# Side-chain swaps in an antibody Fv against a putative transcriptional regulator

## Sequences and site

The target, a putative transcriptional regulator from Eubacteriales: MKLELTEIETEILNYLWDNGEWTSAAEFWIYFNENGRPSKRQTVNTFLTRMTDKGLLVKHDKKYMYALSRKEYEQELAKEVLSEMFDGSLKKFLSSLTGNQKITECEAEDLKKYIDDLA

The starting antibody Fv, with heavy-chain and light-chain variable domains: VH: EVQLVQSGAEVKKPGASVKVSCKASGYTFTEKAIHWVRQAPGQGLEWIGGIDREIDYIFYRRKFQGRVTMTADTSTSTVYMELSSLRSEDTAVYYCARVGLGLFSPLDYWGQGTLVTVSS VL: DVQVTQSPSSLSASVGDRVTITCRSSQSLKPFLFLNPLSWYLHKPGKAPQLLIYEISKRASGVPDRFSGSGSGTDFTLTISSLQPEDFATYYCQQVHDYVWTFGQGTKVEIK

Backbone model:
């Protein structure tokens, strides 16, 4: 899946999503070295460059920021999962999630209303 | 419903400035970037630049660098585009538009347009 | 900057015709993760532009299935399978390269 993140990509994005600040390669390097992931500055630069080329990050004035918010990433990941694993079928997805077990009458009515509001 | 509502038409003289507003509603204002696109009479669409308040990023097409300023007021969910040192070729309809996803996705919702006329 | 050129610049067609518009760029489209930043817009005088197609081939919400998009690399196509009266408009392709948003010059579709 295109939206699957590596462990390093996840750490970098979580840092940016949690802090919300434009962050330099040096600041990432300090963060990694202080949090049990020592690496050379060149290695950090390589990850940041590859993530920027992939469209996960944007670069400006030697600093990096997320290109997708956490909410946007999660929404697009959900769409990709639906498309690739469930043939785009919400029915197949819900069936898998619930194990084909019945939901409560209250849950059913809430879901119906939500779907109606979207349509 | 997502809506972008722009300020009204303007008539300006060469050398003046114009400030066009774009009020957003129907979504969380800071989550999406707003771009500005113009169309001069008889011409195609031309991108001017954009502003993203969530990440404090403002970007201008090089052609407009130094003449355009984009600002936003989060409390009123409004973006402003100011174009200075106006010339007759700046006569155009100016549109604001929202980026649908991140910084790269399409311009999914557009304002109604603001005619700016620059004439002597 | 990347150049984006549409062909033809204008065309005349009748209701029911199949219309094909091409969009060519000076550089290959560079996808960003899951995004192919190539879009098509419809624009009528006095109205705001309307998104038709994004990510090369995905129809925007409410866009009829007579509109389709395709292509790769430097060459992209918008097709209208059966032209309707409301489809007479100017069509723009648009690409994003290195955070620069570039529109083609437009293709005016007129009544024959």
């Amino acid at each position: 899946m295109k939206l699957e993140l590596t462990e390093i990509e996840t750490e970098i994005l979580n840092y940016l999503w949690d802090n919300g600040e434009w962050t330099s390669a040096a600041e990432f390097w300090i963060y990694f070295n202080e949090n049990g992931r020592p690496s050379k500055r060149q290695t950090v630069n390589t990850f940041l460059t590859r993530m920027t080329d992939k469209g996960l990050l944007v670069k400006h004035d030697k600093k990096y920021m997320y290109a997708l918010s956490r909410k946007e990433y999660e929404q697009e990941l959900a769409k990709e999962v639906l498309s690739e694993m469930f043939d785009g079928s919400l029915k197949k997805f819900l069936s898998s999630l619930t194990g084909n077990q019945k939901i409560t009458e209250c849950e059913a009515e809430d879901l119906k209303k939500y779907i109606d509001d979207l349509a | 419903e997502v809506q972008l509502v722009q300020s009204g038409a303007e008539v300006k003289k060469p050398g003046a400035s114009v400030k066009v507003s774009c009020k957003a509603s129907g979504y969380t204002f800071t989550e999406k970037a707003i771009h500005w696109v113009r169309q001069a009479p008889g011409q195609g669409l031309e991108w001017i630049g954009g502003i993203d308040r969530e990440i404090d990023y403002i970007f201008y097409r090089r052609k407009f660098q130094g003449r355009v300023t984009m600002t936003a007021d989060t409390s009123t969910s409004t973006v402003y585009m100011e174009l200075s040192s106006l010339r007759s070729e700046d006569t155009a309809v100016y549109y604001c538009a929202r980026v649908g996803l991140g910084l790269f996705s399409p311009l999914d919702y557009w304002g109604q347009g603001t005619l700016v006329t620059v004439s002597s | 900057d990347v150049q984006v050129t549409q062909s033809p610049s204008s065309l005349s067609a009748s209701v029911g015709d199949r219309v094909t518009i091409t969009c060519r760029s000076s550089q290959s489209l560079k996808p960003f993760l899951f995004l192919n930043p190539l879009s098509w817009y419809l624009h009528k005088p006095g109205k705001a532009p309307q998104l038709l197609i994004y990510e090369i081939s995905k129809r925007a919400s409410g866009v009829p299935d007579r509109f389709s998009g395709s292509g790769s690399g430097t060459d992209f196509t918008l097709t209208i399978s059966s032209l309707q009266p409301e489809d007479f408009a100017t069509y723009y392709c648009q690409q994003v390269h290195d955070y620069v948003w570039t529109f083609g010059q437009g293709t005016k579709v007129e009544i024959k």

The site on the target includes two strands, Val58 to His60 and Met65 to Tyr66. A helix ending at Lys54 leads into them through Gly55 and Leu56, and a loop from Ala67 to Ser69 leads out to a helix bearing Lys71, Glu72, Tyr73 and Glu76. Trp22 and the N-terminal stretch from Lys2 to Leu5 complete the surface.

Residues are numbered sequentially along each chain, not by an antibody scheme. All structures and outcomes here are computed predictions, and none has been measured in a laboratory. Each variant is compared with the parent, meaning the best design up to that point.

## The heavy-chain loops

The first variant combines two heavy-chain swaps, glutamate 31 to glutamine in CDR-H1 and isoleucine 55 to valine in CDR-H2. The starting design has no reliable placement on the target, so its contacts are unknown. Predicted affinity is lower. One swap removes a charge and the other a methyl group, but the variant's placement is also uncertain and their effects cannot be separated.

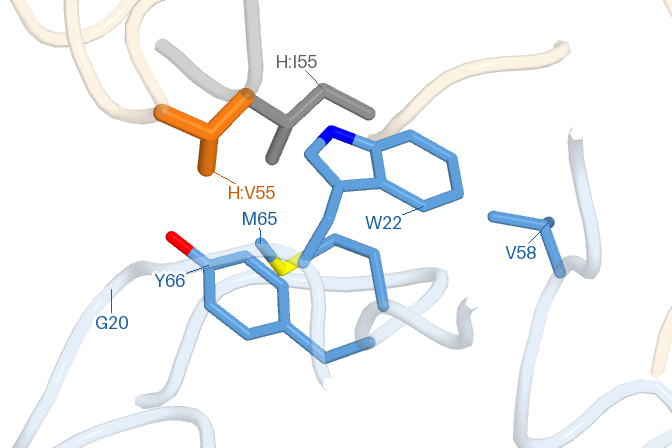
Heavy-chain isoleucine 55 (gray) to valine (orange), with target residues in blue, including Trp22, Met65 and Tyr66. Dashes in these pictures mark polar contacts in a single prediction; the text goes by what most predictions agree on, which may be fewer bonds.

Heavy-chain tyrosine 57 to methionine puts a flexible thioether in place of a phenol ring in CDR-H2. This swap lowers predicted affinity. The ring or its hydroxyl may be useful here, although there is no dependable pose to show how.

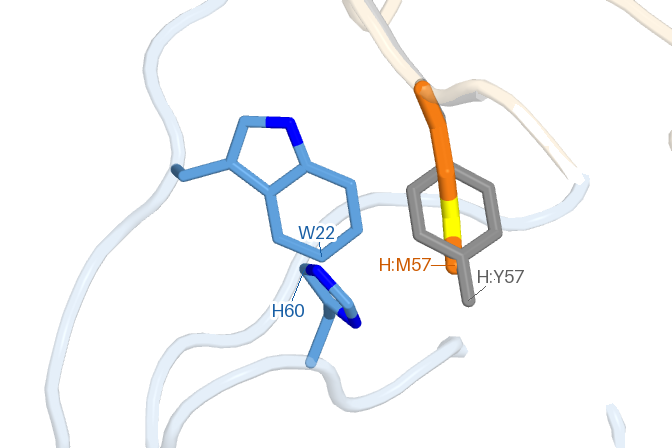
Heavy-chain tyrosine 57 to methionine, with target Trp22 and His60.

In CDR-H3, heavy-chain phenylalanine 104 to tyrosine adds a hydroxyl to the aromatic ring. Predicted affinity is essentially unchanged, and the parent stays. The hydroxyl seems to be tolerated, but the complex remains poorly defined.

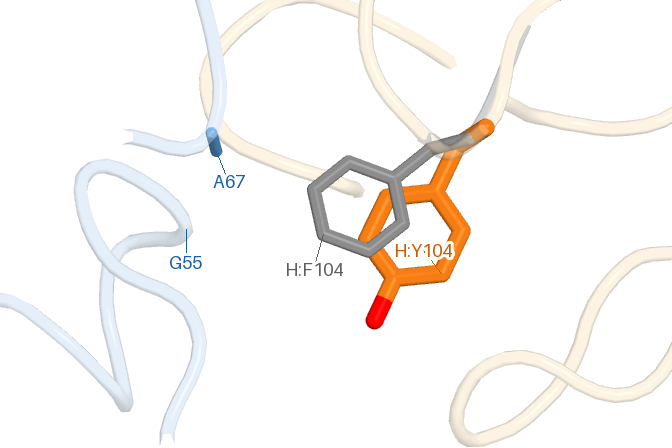
Heavy-chain phenylalanine 104 to tyrosine, with target Gly55 and Ala67.

## CDR-L1, alone and with the heavy-chain loops

Two neighboring light-chain residues in CDR-L1 change together, leucine 33 to glutamine and phenylalanine 34 to arginine. The pair gives lower predicted affinity. No contacts can be assigned. Losing hydrophobic surface from this loop is a plausible cause, though neither swap can be singled out.

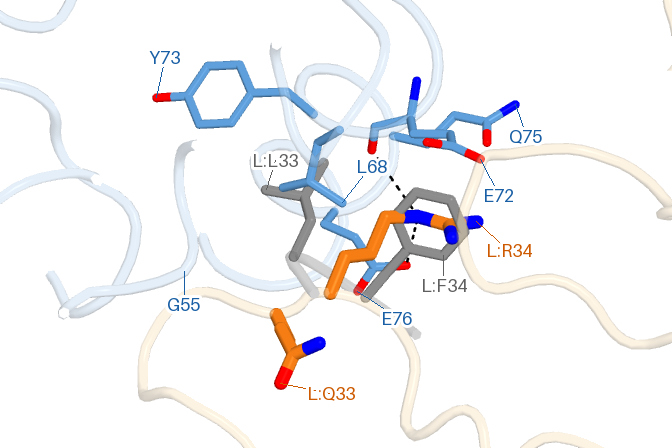
Light-chain leucine 33 to glutamine and phenylalanine 34 to arginine, with the old binder overlaid on the new pose and target residues including Leu68, Glu72 and Tyr73.

Light-chain phenylalanine 34 to aspartate replaces the same ring with a short, negatively charged side chain. Predicted affinity is again lower, so the starting design remains the parent. The pose is still unresolved. Both variants that put a charge at this position fall behind, which suggests a preference for a nonpolar residue.

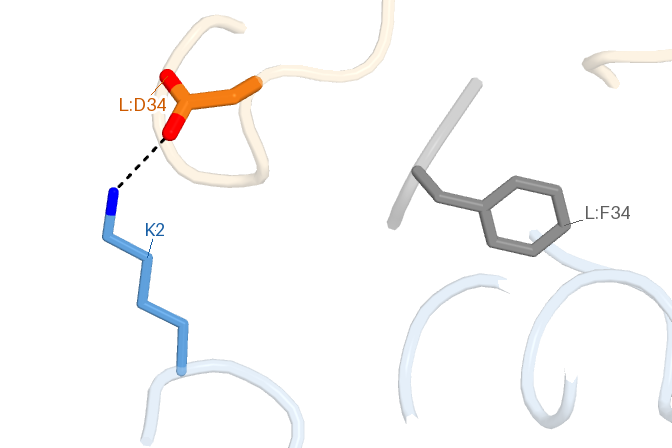
Light-chain phenylalanine 34 to aspartate, with the old binder overlaid on the new pose and target Lys2 shown.

Also in CDR-L1, light-chain phenylalanine 32 to leucine exchanges a ring for a smaller, branched hydrocarbon. Predicted affinity is higher, and this variant becomes the parent. The Fv now takes a defined position, with light-chain Leu32 resting against target Lys54 and Gly55. Leucine may fit the end of that helix more easily than a rigid ring does.

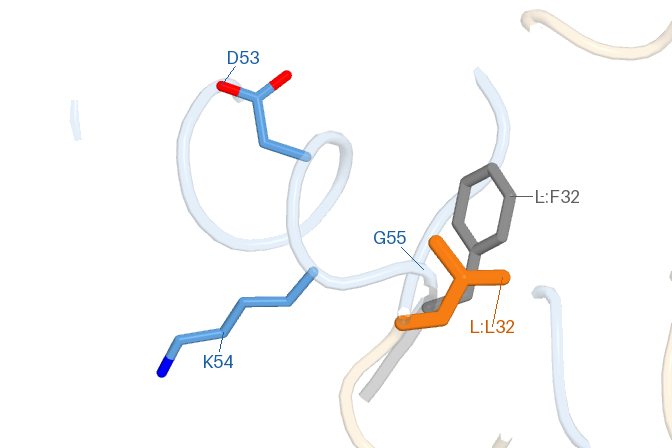
Light-chain phenylalanine 32 to leucine, with target Asp53, Lys54 and Gly55.

The next variant pairs heavy-chain isoleucine 55 to methionine with light-chain lysine 30 to serine. In the parent, the isoleucine lies against target Met65 and Tyr66 and makes a backbone hydrogen bond to Trp22, while the lysine forms a salt bridge with target Asp53. Predicted affinity is far lower. The variant has no reliable pose. A poorer fit of methionine, the missing positive charge, or both could be responsible.

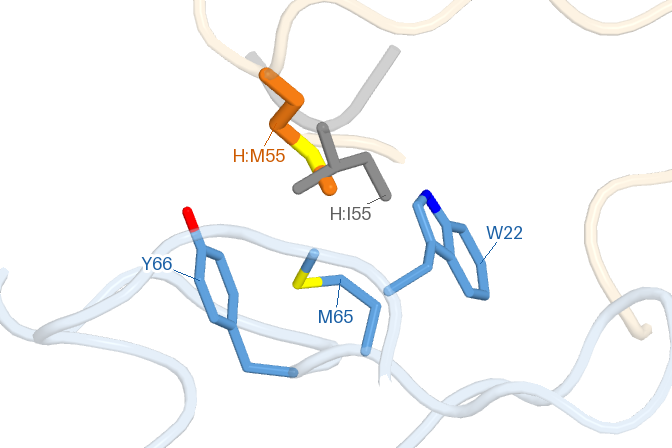
Heavy-chain isoleucine 55 to methionine, with target Trp22, Met65 and Tyr66.

Heavy-chain leucine 103 to valine comes together with light-chain leucine 33 to tyrosine. Heavy-chain Leu103 touches target Val58 and Ala67 and shares a backbone hydrogen bond with Ala67. Light-chain Leu33 contacts target Lys2, Leu3, Lys54 and Leu56, with backbone hydrogen bonds to both lysines. The combination has higher predicted affinity, and both swaps are carried forward.

Heavy-chain Val103 keeps the leucine's contacts, whereas light-chain Tyr33 retains only the packing against target Lys2 and Leu3. Heavy-chain Phe104 gains contact with target Val58 and Ala67, and heavy-chain Tyr57 leaves Val58 and gains a hydrogen bond to target His60. Light-chain Lys30 loses its contact and salt bridge with target Asp53. The shorter valine may let nearby rings settle onto the target, but neither swap is tested alone.

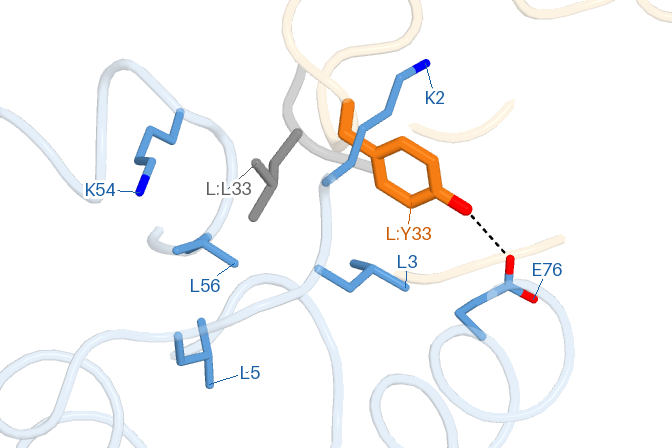
Light-chain leucine 33 to tyrosine, with target residues including Lys2, Leu3, Lys54 and Leu56.

## Around target Val58, Glu72 and Gly55

Heavy-chain phenylalanine 104 to glutamine puts a polar amide where a ring covers target Val58 and Ala67. Predicted affinity is lower than the parent's. The glutamine reaches only Val58. In CDR-H2, heavy-chain Glu54 also loses its contacts with target Tyr66, and heavy-chain Ile55 its hydrogen bond to target Trp22. Given the earlier tolerance of tyrosine, this nonpolar patch probably favors an aromatic ring.

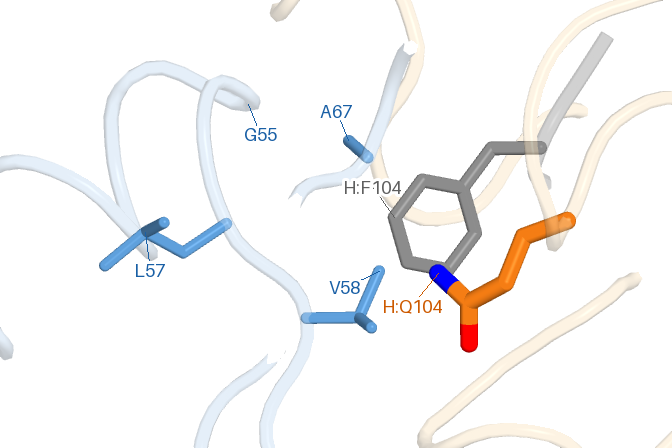
Heavy-chain phenylalanine 104 to glutamine, with target Gly55, Leu57, Val58 and Ala67.

Heavy-chain lysine 32 to threonine alters a CDR-H1 residue that forms a salt bridge with target Glu72. The result is a much lower predicted affinity. The Fv can no longer be placed with confidence. Threonine is short and uncharged, so the likely cause is the loss of a charge pair that holds this loop to the target helix.

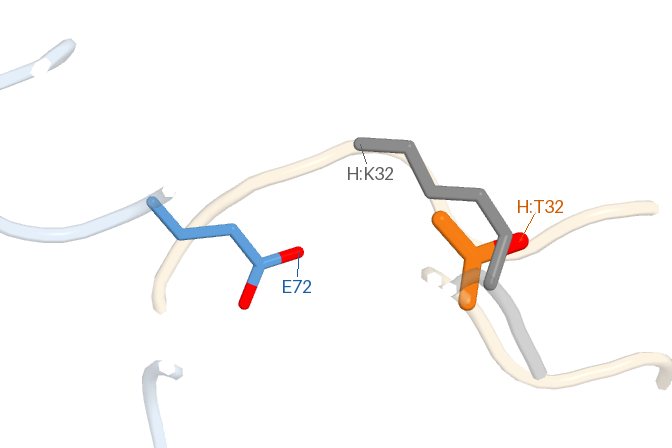
Heavy-chain lysine 32 to threonine, overlaid on the earlier design's pose, with target Glu72.

Light-chain leucine 35 to proline changes a residue that only grazes target Gly55. Predicted affinity drops sharply. No dependable pose remains, and so marginal a contact does not explain the size of the effect. Proline restricts the backbone and removes its amide hydrogen, which may distort CDR-L1 and displace the neighboring contact residues.

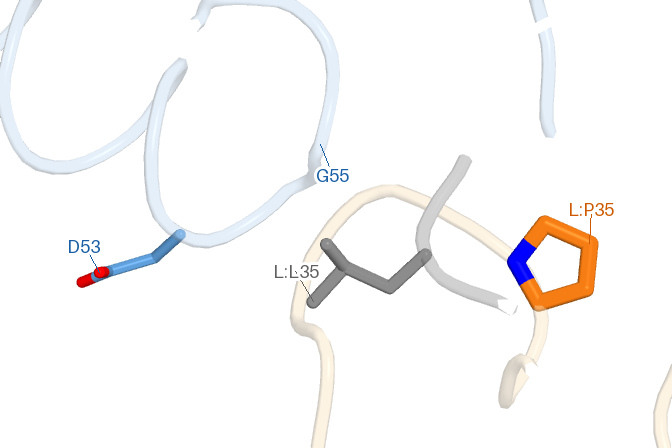
Light-chain leucine 35 to proline, overlaid on the earlier design's pose, with target Asp53 and Gly55.

## CDR-H3 and CDR-L3

Heavy-chain serine 105 to glycine removes a CDR-H3 side chain that has no persistent contact with the target. Predicted affinity rises, making this variant the parent. The glycine has no persistent contact either, and light-chain Tyr33 loses its packing against target Lys2, so the contacts do not account for the gain. Glycine may allow a backbone conformation that better presents the preceding loop residues.

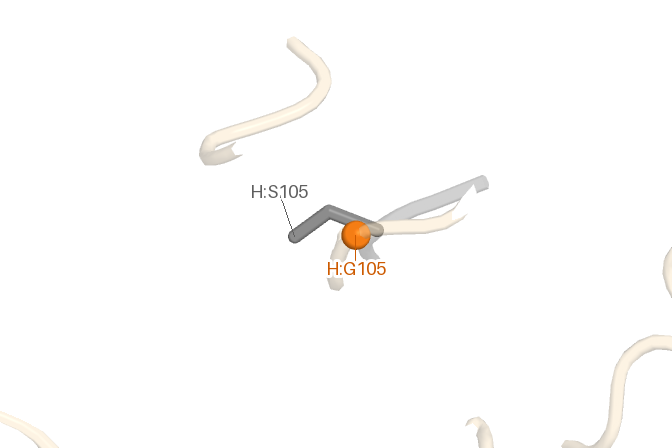
Heavy-chain serine 105 to glycine, with no target residue near enough to be shown.

In CDR-L3, light-chain tyrosine 99 to phenylalanine deletes the hydroxyl of a residue that sits against target Val58 and hydrogen-bonds to the backbone of Lys59. This variant has lower predicted affinity. The ring still meets Val58, and light-chain Tyr33 regains its packing against target Lys2, but the hydrogen bond is gone. The hydroxyl probably contributes by satisfying an exposed backbone group on the target strand.

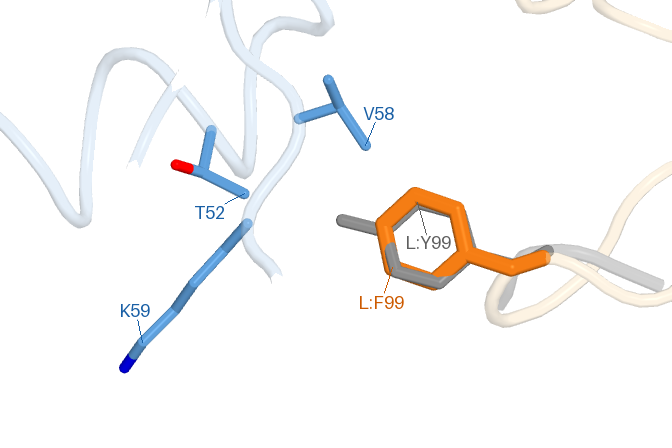
Light-chain tyrosine 99 to phenylalanine, with target Thr52, Val58 and Lys59.

Heavy-chain glycine 102 to aspartate adds an acidic side chain where the CDR-H3 backbone hydrogen-bonds to target Glu72. Predicted affinity is far below the parent's. The variant has no well-defined pose. Aspartate would plausibly repel the glutamate and crowd a spot where the loop comes very close to the target.

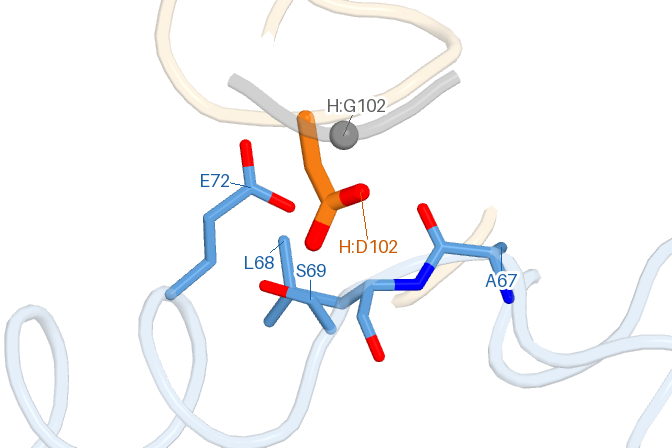
Heavy-chain glycine 102 to aspartate, overlaid on the earlier design's pose, with target Ala67, Leu68, Ser69 and Glu72.

Light-chain aspartate 98 to asparagine neutralizes a CDR-L3 residue with no consistent target partner. Predicted affinity stays about level, and the parent is kept. The asparagine finds no partner either, suggesting that this charge matters little to the interface.

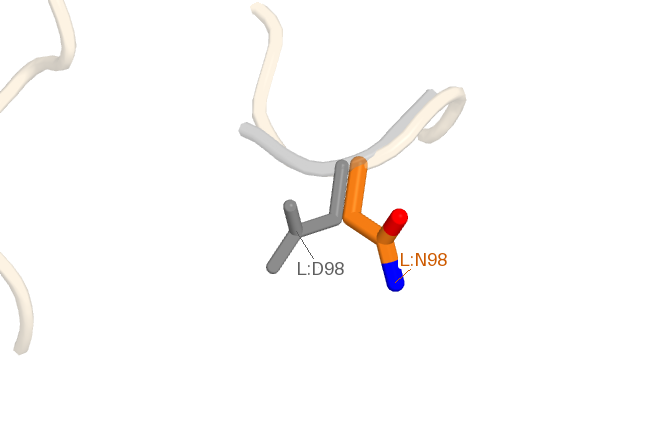
Light-chain aspartate 98 to asparagine, with no target residue near enough to be shown.

## The whole interface

The best design of the series: VH: EVQLVQSGAEVKKPGASVKVSCKASGYTFTEKAIHWVRQAPGQGLEWIGGIDREIDYIFYRRKFQGRVTMTADTSTSTVYMELSSLRSEDTAVYYCARVGLGVFGPLDYWGQGTLVTVSS VL: DVQVTQSPSSLSASVGDRVTITCRSSQSLKPLYFLNPLSWYLHKPGKAPQLLIYEISKRASGVPDRFSGSGSGTDFTLTISSLQPEDFATYYCQQVHDYVWTFGQGTKVEIK

It carries four swaps: light-chain phenylalanine 32 to leucine and leucine 33 to tyrosine, and heavy-chain leucine 103 to valine and serine 105 to glycine. Its predicted affinity is far higher than that of the starting design, and its interface is modelled with moderate confidence.

In this complex, light-chain Lys30 again pairs with target Asp53. Light-chain Tyr33 lies against target Leu3, Leu5, Lys54 and Leu56 and hydrogen-bonds to the backbone of Lys2, Leu3, Glu4 and Lys54. Heavy-chain Glu31 forms a salt bridge with target Lys71, and heavy-chain Leu101 touches target Leu68, Glu72 and Glu76.

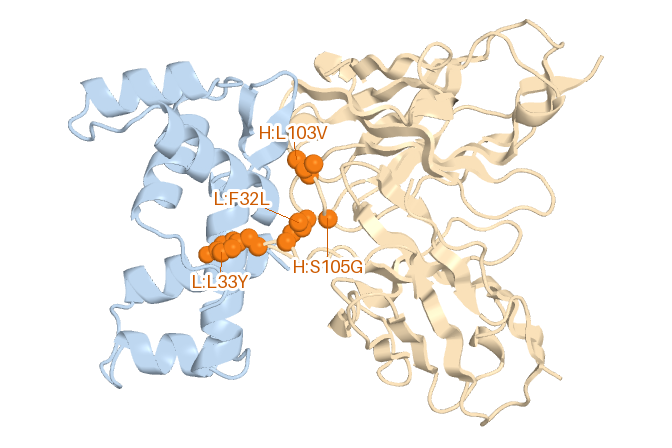
The whole final complex, with the target in pale blue, the binder in pale orange and the side chains that differ from the start as orange spheres.

Against this target, the predictions favor nonpolar cover for Val58 and Ala67, supplied by heavy-chain Val103 and an aromatic ring at heavy-chain position 104. Along the strands, they favor tyrosine at light-chain position 99 and heavy-chain position 57, each combining packing with a hydrogen bond. Target Glu72 appears best served by lysine at heavy-chain position 32 and glycine at 102, and glycine is also preferred to serine at 105. In CDR-L1, the favored run is light-chain Leu32, Tyr33 and Phe34, the last lying against target Leu3, Leu56, Leu68 and Tyr73. Support for heavy-chain Glu31, Ile55 and Val103 and for light-chain Lys30 and Tyr33 is less direct, since they change only in paired swaps.

The predictions argue most strongly against threonine in place of heavy-chain Lys32, an acid at heavy-chain position 102 and proline at light-chain position 35. They also disfavor a charge at light-chain position 34, loss of the ring at heavy-chain position 57 or 104, and removal of the hydroxyl from light-chain Tyr99.